Q: The target is an HTH merR-type domain-containing protein from Bacillota: MESSSKDPVFSISVAARLVGTSIRVLRYYEEMGLITPYRTDGNTRLYSDHNIKKLKLVFLLQKEKEVNLSGIKIILGIIADQKMTDGKVKELLLKF

The starting antibody Fv, numbered sequentially along each chain, is: VH: QVQLQHSGGGLEQPGGSLRISCAASGFSVNFHEMSWVRQAPGKGLQWVSTIRPFSDITHYADSVRGRFTVSRDTSKNMVYLQMNSLRVEDTALYYCVKGPLTSAFWGQGTLVTVSS VL: DIQMTQSPATLSVSPGETVTLSCRASQSVEIELAWYRHKAGQAPMILVSGASNLQSGAPARFSGSGYGTEFTLTITSLQSEDFAVYYCLQSYKYPDTFGQGTKVEVK

Predicted structure:
Amino acid sequence: MESSSKDPVFSISVAARLVGTSIRVLRYYEEMGLITPYRTDGNTRLYSDHNIKKLKLVFLLQKEKEVNLSGIKIILGIIADQKMTDGKVKELLLKF
Amino acid sequence: QVQLQHSGGGLEQPGGSLRISCAASGFSVNFHEMSWVRQAPGKGLQWVSTIRPFSDITHYADSVRGRFTVSRDTSKNMVYLQMNSLRVEDTALYYCVKGPLTSAFWGQGTLVTVSS
Amino acid sequence: DIQMTQSPATLSVSPGETVTLSCRASQSVEIELAWYRHKAGQAPMILVSGASNLQSGAPARFSGSGYGTEFTLTITSLQSEDFAVYYCLQSYKYPDTFGQGTKVEVK
């Protein structure tokens, strides 16, 4: 029923638009290991809704909260381990 | 608030060297792509060089490759452009720019004049 | 390298007119295109990024469109501060490249 949120359906240009950033920044995030988009047989990147949500958080942490790479990885790990909702994450980030 | 303060501009002779600087405040130069863009008198904008975030990976326009070096000092929050083997055509207003040029914050620029 | 070619080179218009500026890339840059307005004595001001995303601080009379190799900037109801030079810029692939500029001047 909700499996479509993990379906890799978005091109990198659509993903950049949805996140509110540039293609260059998304390629940078993949290079740094923050995201692993699906690769087609032709080596084209495709992104899921789940990927977009994660990328929006990474972009916020880097650009607005100025968290370094290792800090971003730690925060993402804590969020996953604690199974935090998007609303809870947003609430906590507004405090700091 | 984001600020970019330029220094180091001036007059040099062809073949000389000059280092121009950009002091950043309100953000870390290590966390953002930093670029130099120039405009020669009566000419358009020209990208010169970029240093990537979280790395020392650099890129240069063909016209400056091998002569110019972009770098940063994260402890001082500074970006530098070392310009060697200067030519008259390097005369320009040089801008320090935070972020990819498609979403950039620009400094006010510093003038570099190369003439004999 | 990706060449960016702007047209026209100069545009003479009256305040209040609607104008369209063009930018062509020598190869696809997808949406990695920005438009700048550059008034003499000021730093360049970004107007549009991602081909069509109006930037914070840019007046609503500006709009961009395009994908791949063909892009336009439209200025509706042109104001006095809009008489300036406009540049398109791609950052899809290094080296980043600007177009040569379109000068918009009062008729």

A: All structures and outcomes here are a model's predictions, plausible but unconfirmed by measurement.

Q: Would VH Ser55→Thr, in CDR-H2, tighten or loosen the grip on the target?

A: Loosen it, the model predicts. Threonine adds a methyl beside the hydroxyl, but neither design can be placed reliably on the target, so no contact explains the decline.

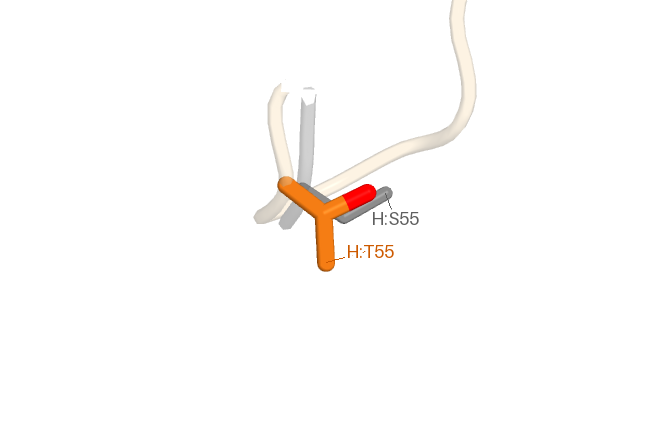
VH Ser55→Thr is shown with the old binder laid onto the new pose, old side chain gray and new orange; target residues, blue in close-ups, are too distant to appear. Throughout, dashed lines are the polar contacts of just the one model drawn; some don't hold up in repeat predictions, and the text doesn't count them.

Q: Sort VH Phe54→Leu, next door, into one of three bins: stronger binder, weaker binder or no change.

A: Weaker binder, by prediction. An aromatic ring gives way to a smaller branched side chain, but with both poses uncertain, the cause is unclear. The starting design stays.

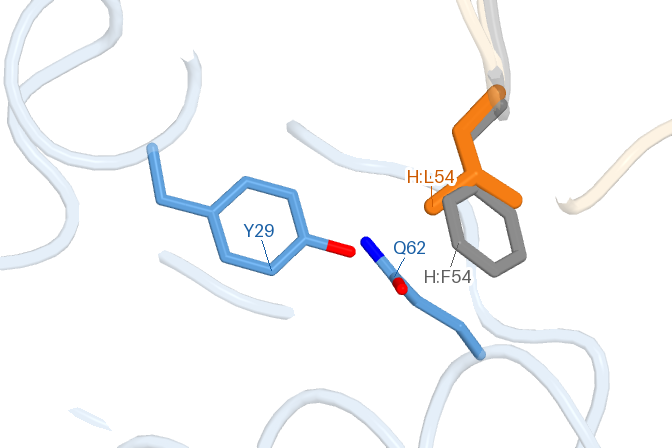
VH Phe54→Leu is shown near target Tyr29 and Gln62, with the old binder laid onto the new pose.

Q: VH Pro53, also in CDR-H2, has no reliably known contacts. What does Pro53→Phe do for binding?

A: Improvement, and a large predicted one. The complex now has a well-defined pose, with the phenylalanine against target Val25, Tyr28, Tyr29, Met32 and Gln62. The ring probably anchors the loop on this largely hydrophobic helical surface, and removing proline may also free the backbone. The edit is carried forward.

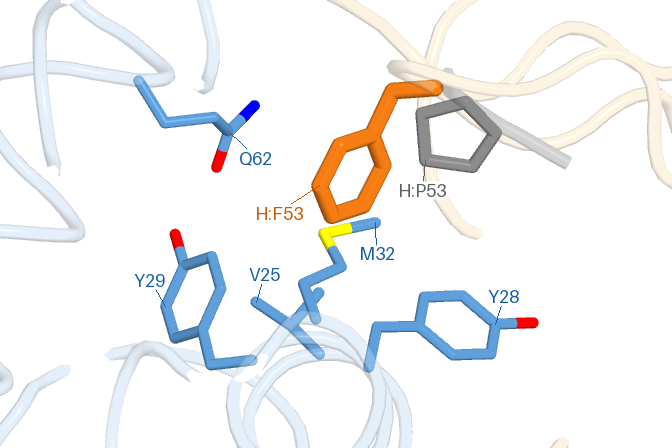
VH Pro53→Phe is shown with target Val25, Tyr28, Tyr29, Met32 and Gln62.

Q: In CDR-L3, VL Tyr94 rests against target Arg24 and hydrogen-bonds to target Tyr28. Would the Tyr94→Phe variant outcompete the best design so far?

A: Yes, it is predicted to, and the edit is kept. The ring stays on Arg24 while the hydrogen bond goes. Meanwhile VH Glu33 gains a salt bridge to Arg24, and VH Phe54 reaches target Tyr28 and Tyr29. Dropping the hydroxyl may let the neighboring loops settle better.

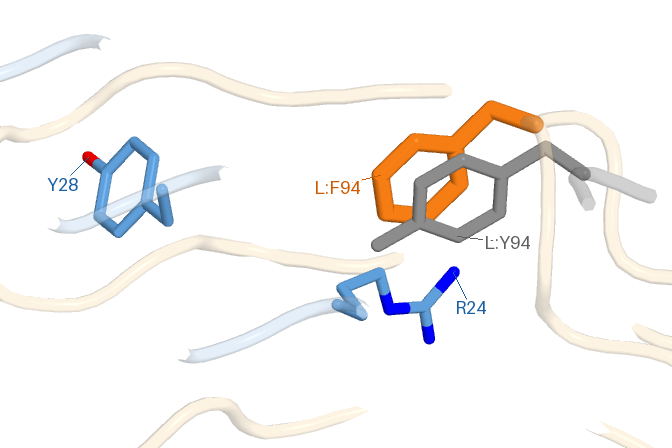
VL Tyr94→Phe is shown with target Arg24 and Tyr28.

Q: VH Phe54 now sits among target Tyr28, Tyr29, Met32, Leu34, Gln62, Asn68, Leu69 and Ile72. Would Phe54→Gly tighten or loosen the grip?

A: Loosen it, in the model. Glycine only grazes Leu69. VH Glu33 gains packing against target Arg24, but VH Ser28 and His32 lose their hydrogen bonds to target Glu66. Since leucine also fares worse, this site seems to favor the full ring.

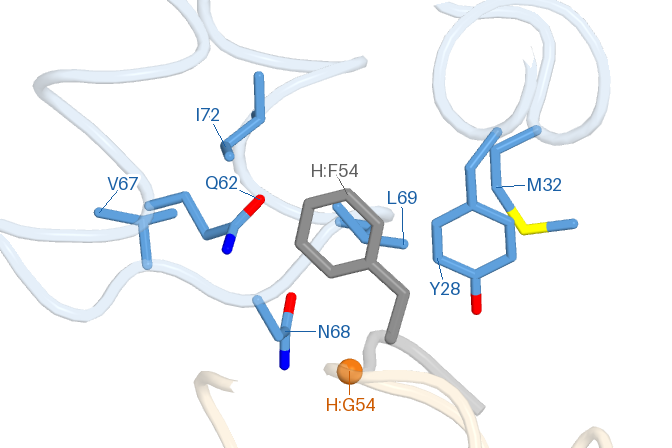
VH Phe54→Gly is shown with target Tyr28, Met32, Gln62, Val67, Asn68, Leu69 and Ile72.

Q: VL Ser52, in CDR-L2, hydrogen-bonds to target Arg17. Which bin does Ser52→Trp belong in: stronger, weaker or no change?

A: No appreciable change is predicted. Tryptophan lies against Arg17 in place of the hydrogen bond, apparently an even trade. Serine stays.

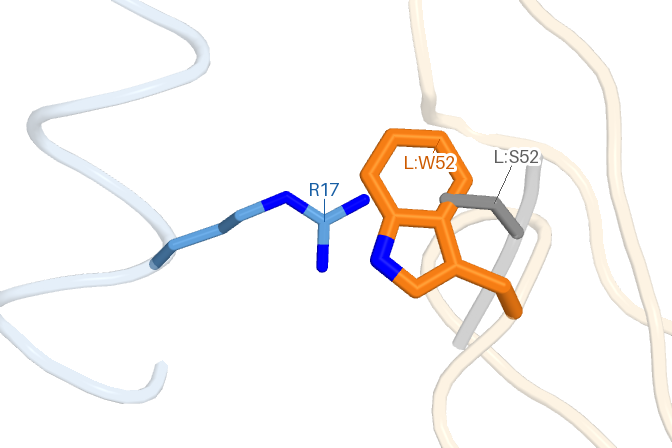
VL Ser52→Trp is shown with target Arg17.

Q: VL Glu32, in CDR-L1, touches target Ile23 and hydrogen-bonds to its backbone. What verdict describes the consequence of Glu32→Asp?

A: Improvement, as computed, so the edit is kept. Aspartate bonds to the backbone of both target Ile23 and Arg24 and touches Ser22 and Ile23. VL Tyr92 also meets Ile23, though VH Phe53 leaves target Val25. The shorter side chain probably places its carboxylate better at the start of this helix, where backbone NH groups are typically free.

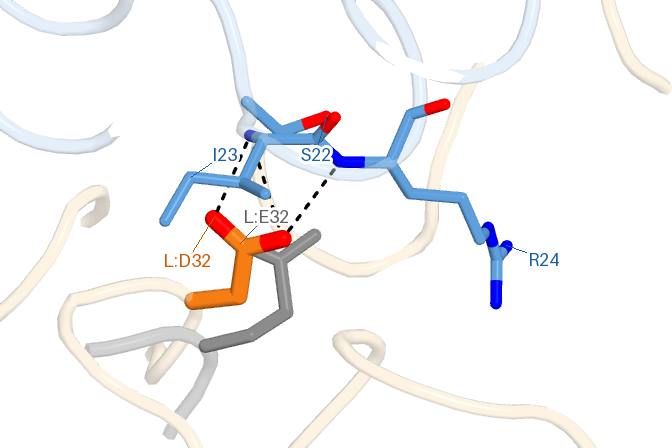
VL Glu32→Asp is shown with target Ser22, Ile23 and Arg24.

Q: VH Arg52, in CDR-H2, leans on target Tyr28, close to the like charge of target Arg24. Would Arg52→Lys outcompete the best design so far?

A: No, it is expected to lose. Lysine retains both the Tyr28 contact and the charge conflict, while VH Phe54 loses target Tyr29 and Leu34, and VL Asp32 loses target Ser22. Arginine's flat guanidinium group may support the surrounding fit better.

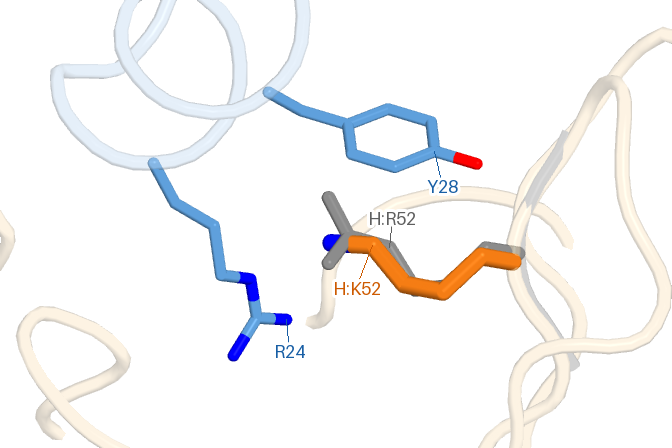
VH Arg52→Lys is shown with target Arg24 and Tyr28.

Q: VH Phe53 contacts target Tyr28, Tyr29 and Gln62, and its backbone hydrogen-bonds to Tyr28. Would Phe53→Leu tighten or loosen the grip?

A: Loosen it, by prediction. Leucine keeps both Tyr28 interactions and touches target Val25, but gives up Tyr29 and Gln62. The pose shifts, giving VH Arg52 a salt bridge to target Glu31 but breaking CDR-H1's backbone hydrogen bonds to target Gln62 and Glu66. Phenylalanine seems to seat the binder better than either leucine or proline.

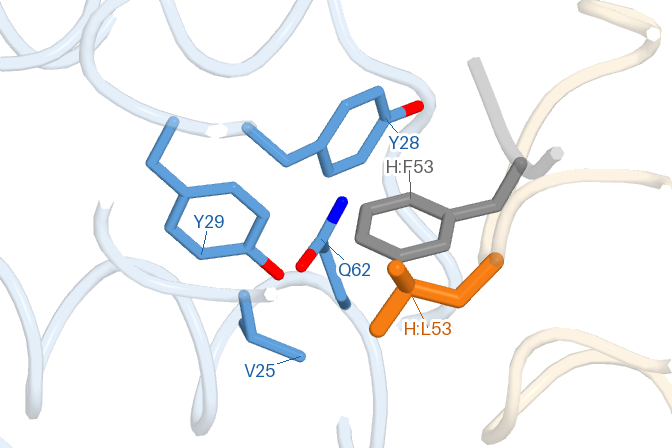
VH Phe53→Leu is shown with target Val25, Tyr28, Tyr29 and Gln62.

Q: In CDR-H1, VH His32 lies against target Lys63 and hydrogen-bonds to target Glu66. Is His32→Met stronger, weaker or unchanged?

A: Weaker, the model says. Methionine merely brushes target Gln62 and Lys63, and VH Phe54 and VL Asp32 lose some packing. The likely problem is that methionine's side chain cannot donate a hydrogen bond to Glu66.

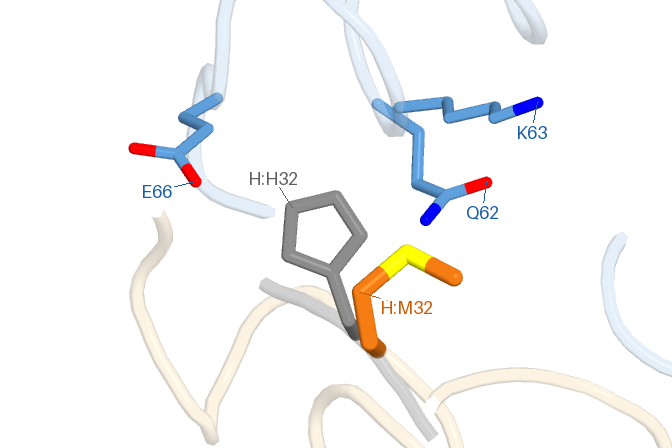
VH His32→Met is shown with target Gln62, Lys63 and Glu66.

Q: VL Tyr92, in CDR-L3, covers target Ile23 and Arg27, and its backbone hydrogen-bonds to Arg27. What follows from Tyr92→Ala?

A: Decline, predicted to be steep. The backbone bond survives but both side-chain contacts vanish, suggesting that the ring supplies much of this position's value.

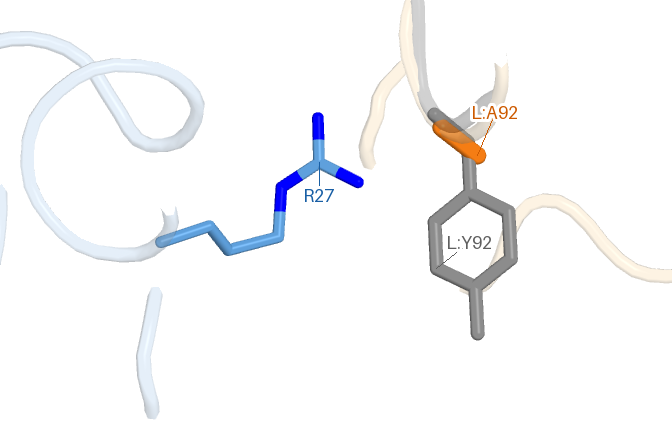
VL Tyr92→Ala is shown with target Arg27, the old binder laid onto the new pose.

Q: VL Asp96, in the same loop, forms a salt bridge with target Arg24. Would Asp96→Asn outcompete the best design so far?

A: No, it is predicted to lose by a wide margin, and the pose becomes unreliable. Asparagine is nearly the same size but neutral, which points to the negative charge as the important feature.

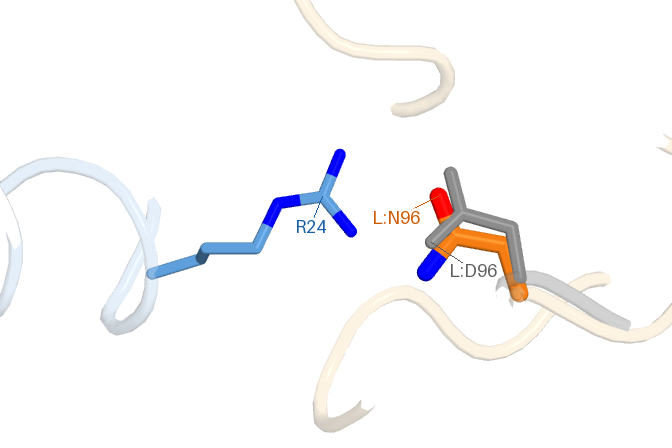
VL Asp96→Asn is shown with target Arg24, the variant laid onto the earlier design's pose.

Q: VH Phe31, in CDR-H1, lies along target loop residues Glu66, Val67 and Asn68, and its backbone hydrogen-bonds to target Gln62. Would Phe31→Leu tighten or loosen the grip?

A: Loosen it, as modelled. Leucine keeps the Gln62 bond and Glu66 contact but loses Val67 and Asn68, and VH His32 leaves target Lys63. It seems to surrender the ring's reach without offering another interaction in return.

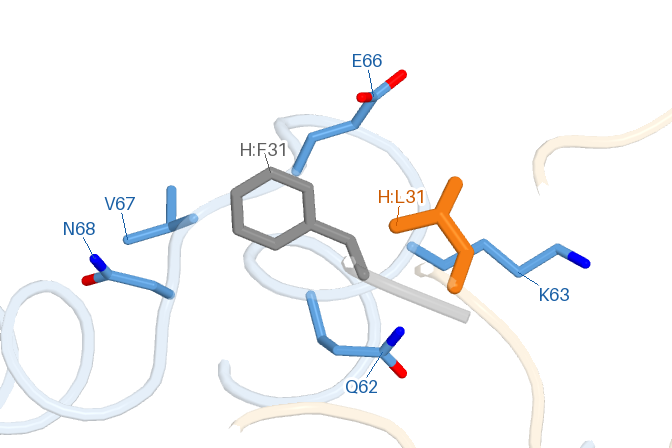
VH Phe31→Leu is shown with target Gln62, Lys63, Glu66, Val67 and Asn68.

Q: VL Ile31, in CDR-L1, nestles among target Ser13, Arg17 and Ile23. Does Ile31→Lys sort as stronger, weaker or no change?

A: Weaker, by prediction. Lysine only skims Ile23, and VL Asp32 loses its bonds to the target backbone. A flexible, positive side chain near Arg17 probably fits less well than compact, nonpolar isoleucine.

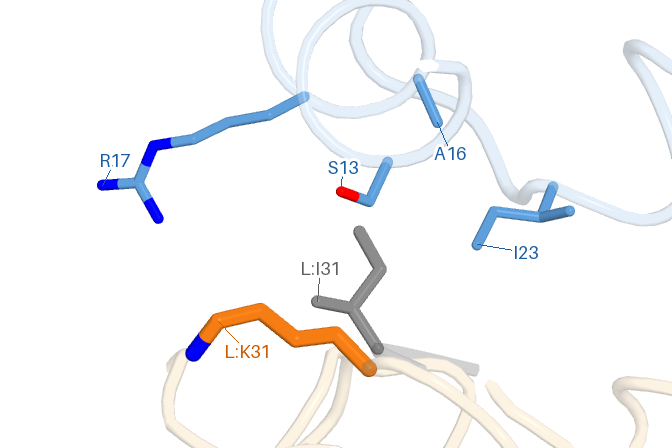
VL Ile31→Lys is shown with target Ser13, Ala16, Arg17 and Ile23.

Q: VH Arg52 still rests on target Tyr28, near positive target Arg24. What is the a verdict on Arg52→Asp?

A: Decline, and a large one in the model. No dependable pose remains, so contacts cannot explain it. Reversing the charge might seem to suit Arg24, but aspartate may forfeit the Tyr28 packing and add excess negative charge where VH Glu33 and VL Asp96 already converge.

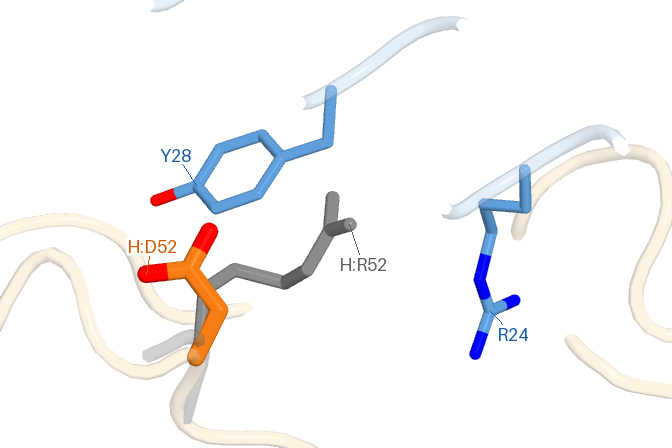
VH Arg52→Asp is shown with target Arg24 and Tyr28, the variant laid onto the earlier design's pose.

Q: VH Phe31 still lies along target Glu66, Val67 and Asn68, its backbone bonded to Gln62. Would Phe31→Asn outcompete the best design so far?

A: Yes, it is expected to, and the edit is kept. Asparagine retains the Gln62 bond and Glu66 contact and adds hydrogen bonds to the backbone of target Gln62 and Val67. VH His32 and Phe53 gain some packing, while VH Phe54 and VL Tyr92 lose some. The amide's bonds, which leucine cannot make, probably more than repay the lost ring.

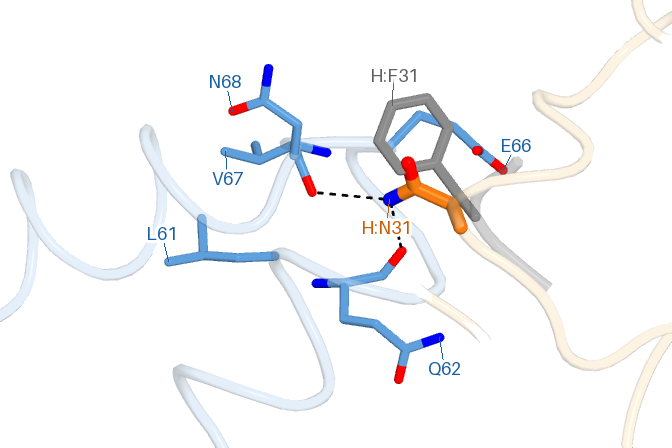
VH Phe31→Asn is shown with target Leu61, Gln62, Glu66, Val67 and Asn68.

Q: VL Asp96 remains paired with target Arg24. Would Asp96→Tyr tighten or loosen the grip?

A: Loosen it greatly, the model predicts, leaving no trustworthy pose. Tyrosine's bulk may hurt, but as with asparagine, the lost salt bridge is the likely cause.

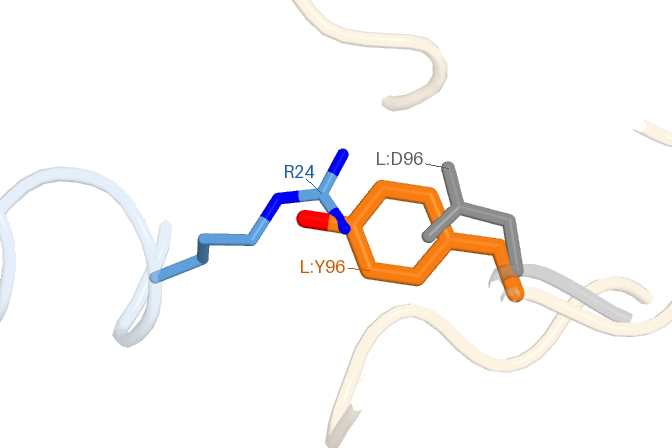
VL Asp96→Tyr is shown with target Arg24, the variant laid onto the earlier design's pose.

Q: Which design is best overall?

A: The one combining VH Pro53→Phe and Phe31→Asn with VL Tyr94→Phe and Glu32→Asp. It has a confidently modelled interface and is predicted to bind far better than the start: VH: QVQLQHSGGGLEQPGGSLRISCAASGFSVNNHEMSWVRQAPGKGLQWVSTIRFFSDITHYADSVRGRFTVSRDTSKNMVYLQMNSLRVEDTALYYCVKGPLTSAFWGQGTLVTVSS VL: DIQMTQSPATLSVSPGETVTLSCRASQSVEIDLAWYRHKAGQAPMILVSGASNLQSGAPARFSGSGYGTEFTLTITSLQSEDFAVYYCLQSYKFPDTFGQGTKVEVK

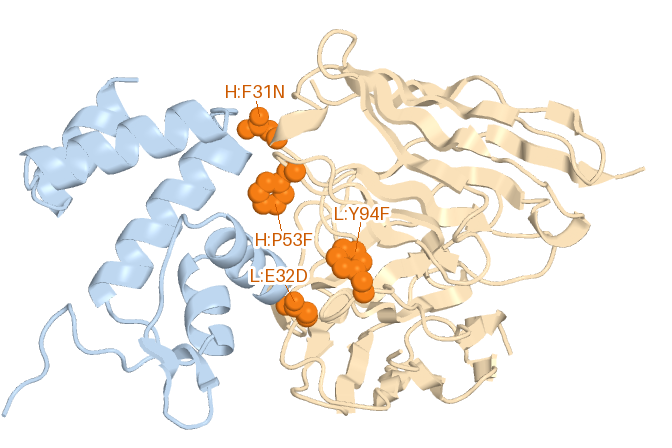
The final complex is shown with the target pale blue, the binder pale orange and side chains that differ from the start as orange spheres.

Q: What does this target want from a binder?

A: The predictions favor phenylalanines at VH 53 and 54, covering the patch around target Tyr28, Tyr29, Met32, Leu69 and Ile72. Beside them, VH Arg52 rests on Tyr28 and VH Ser55 hydrogen-bonds to it. The target stretch from Gln62 to Val67 suits polar partners, VH Asn31 for its backbone and VH His32 for Glu66.

Around target Arg24, they favor the negative charges of VL Asp96 and VH Glu33, with the plain ring of VL Phe94 alongside. Near target Ile23, they favor short, acidic VL Asp32 for the backbone, flanked by nonpolar VL Ile31 and aromatic VL Tyr92.

They weigh most heavily against neutralizing VL Asp96, stripping the ring from VL Tyr92, reversing the charge of VH Arg52 or leaving proline at VH 53. They also disfavor shrinking either CDR-H2 phenylalanine, lysine at VL 31 or VH 52, leucine at VH 31 and methionine at VH 32.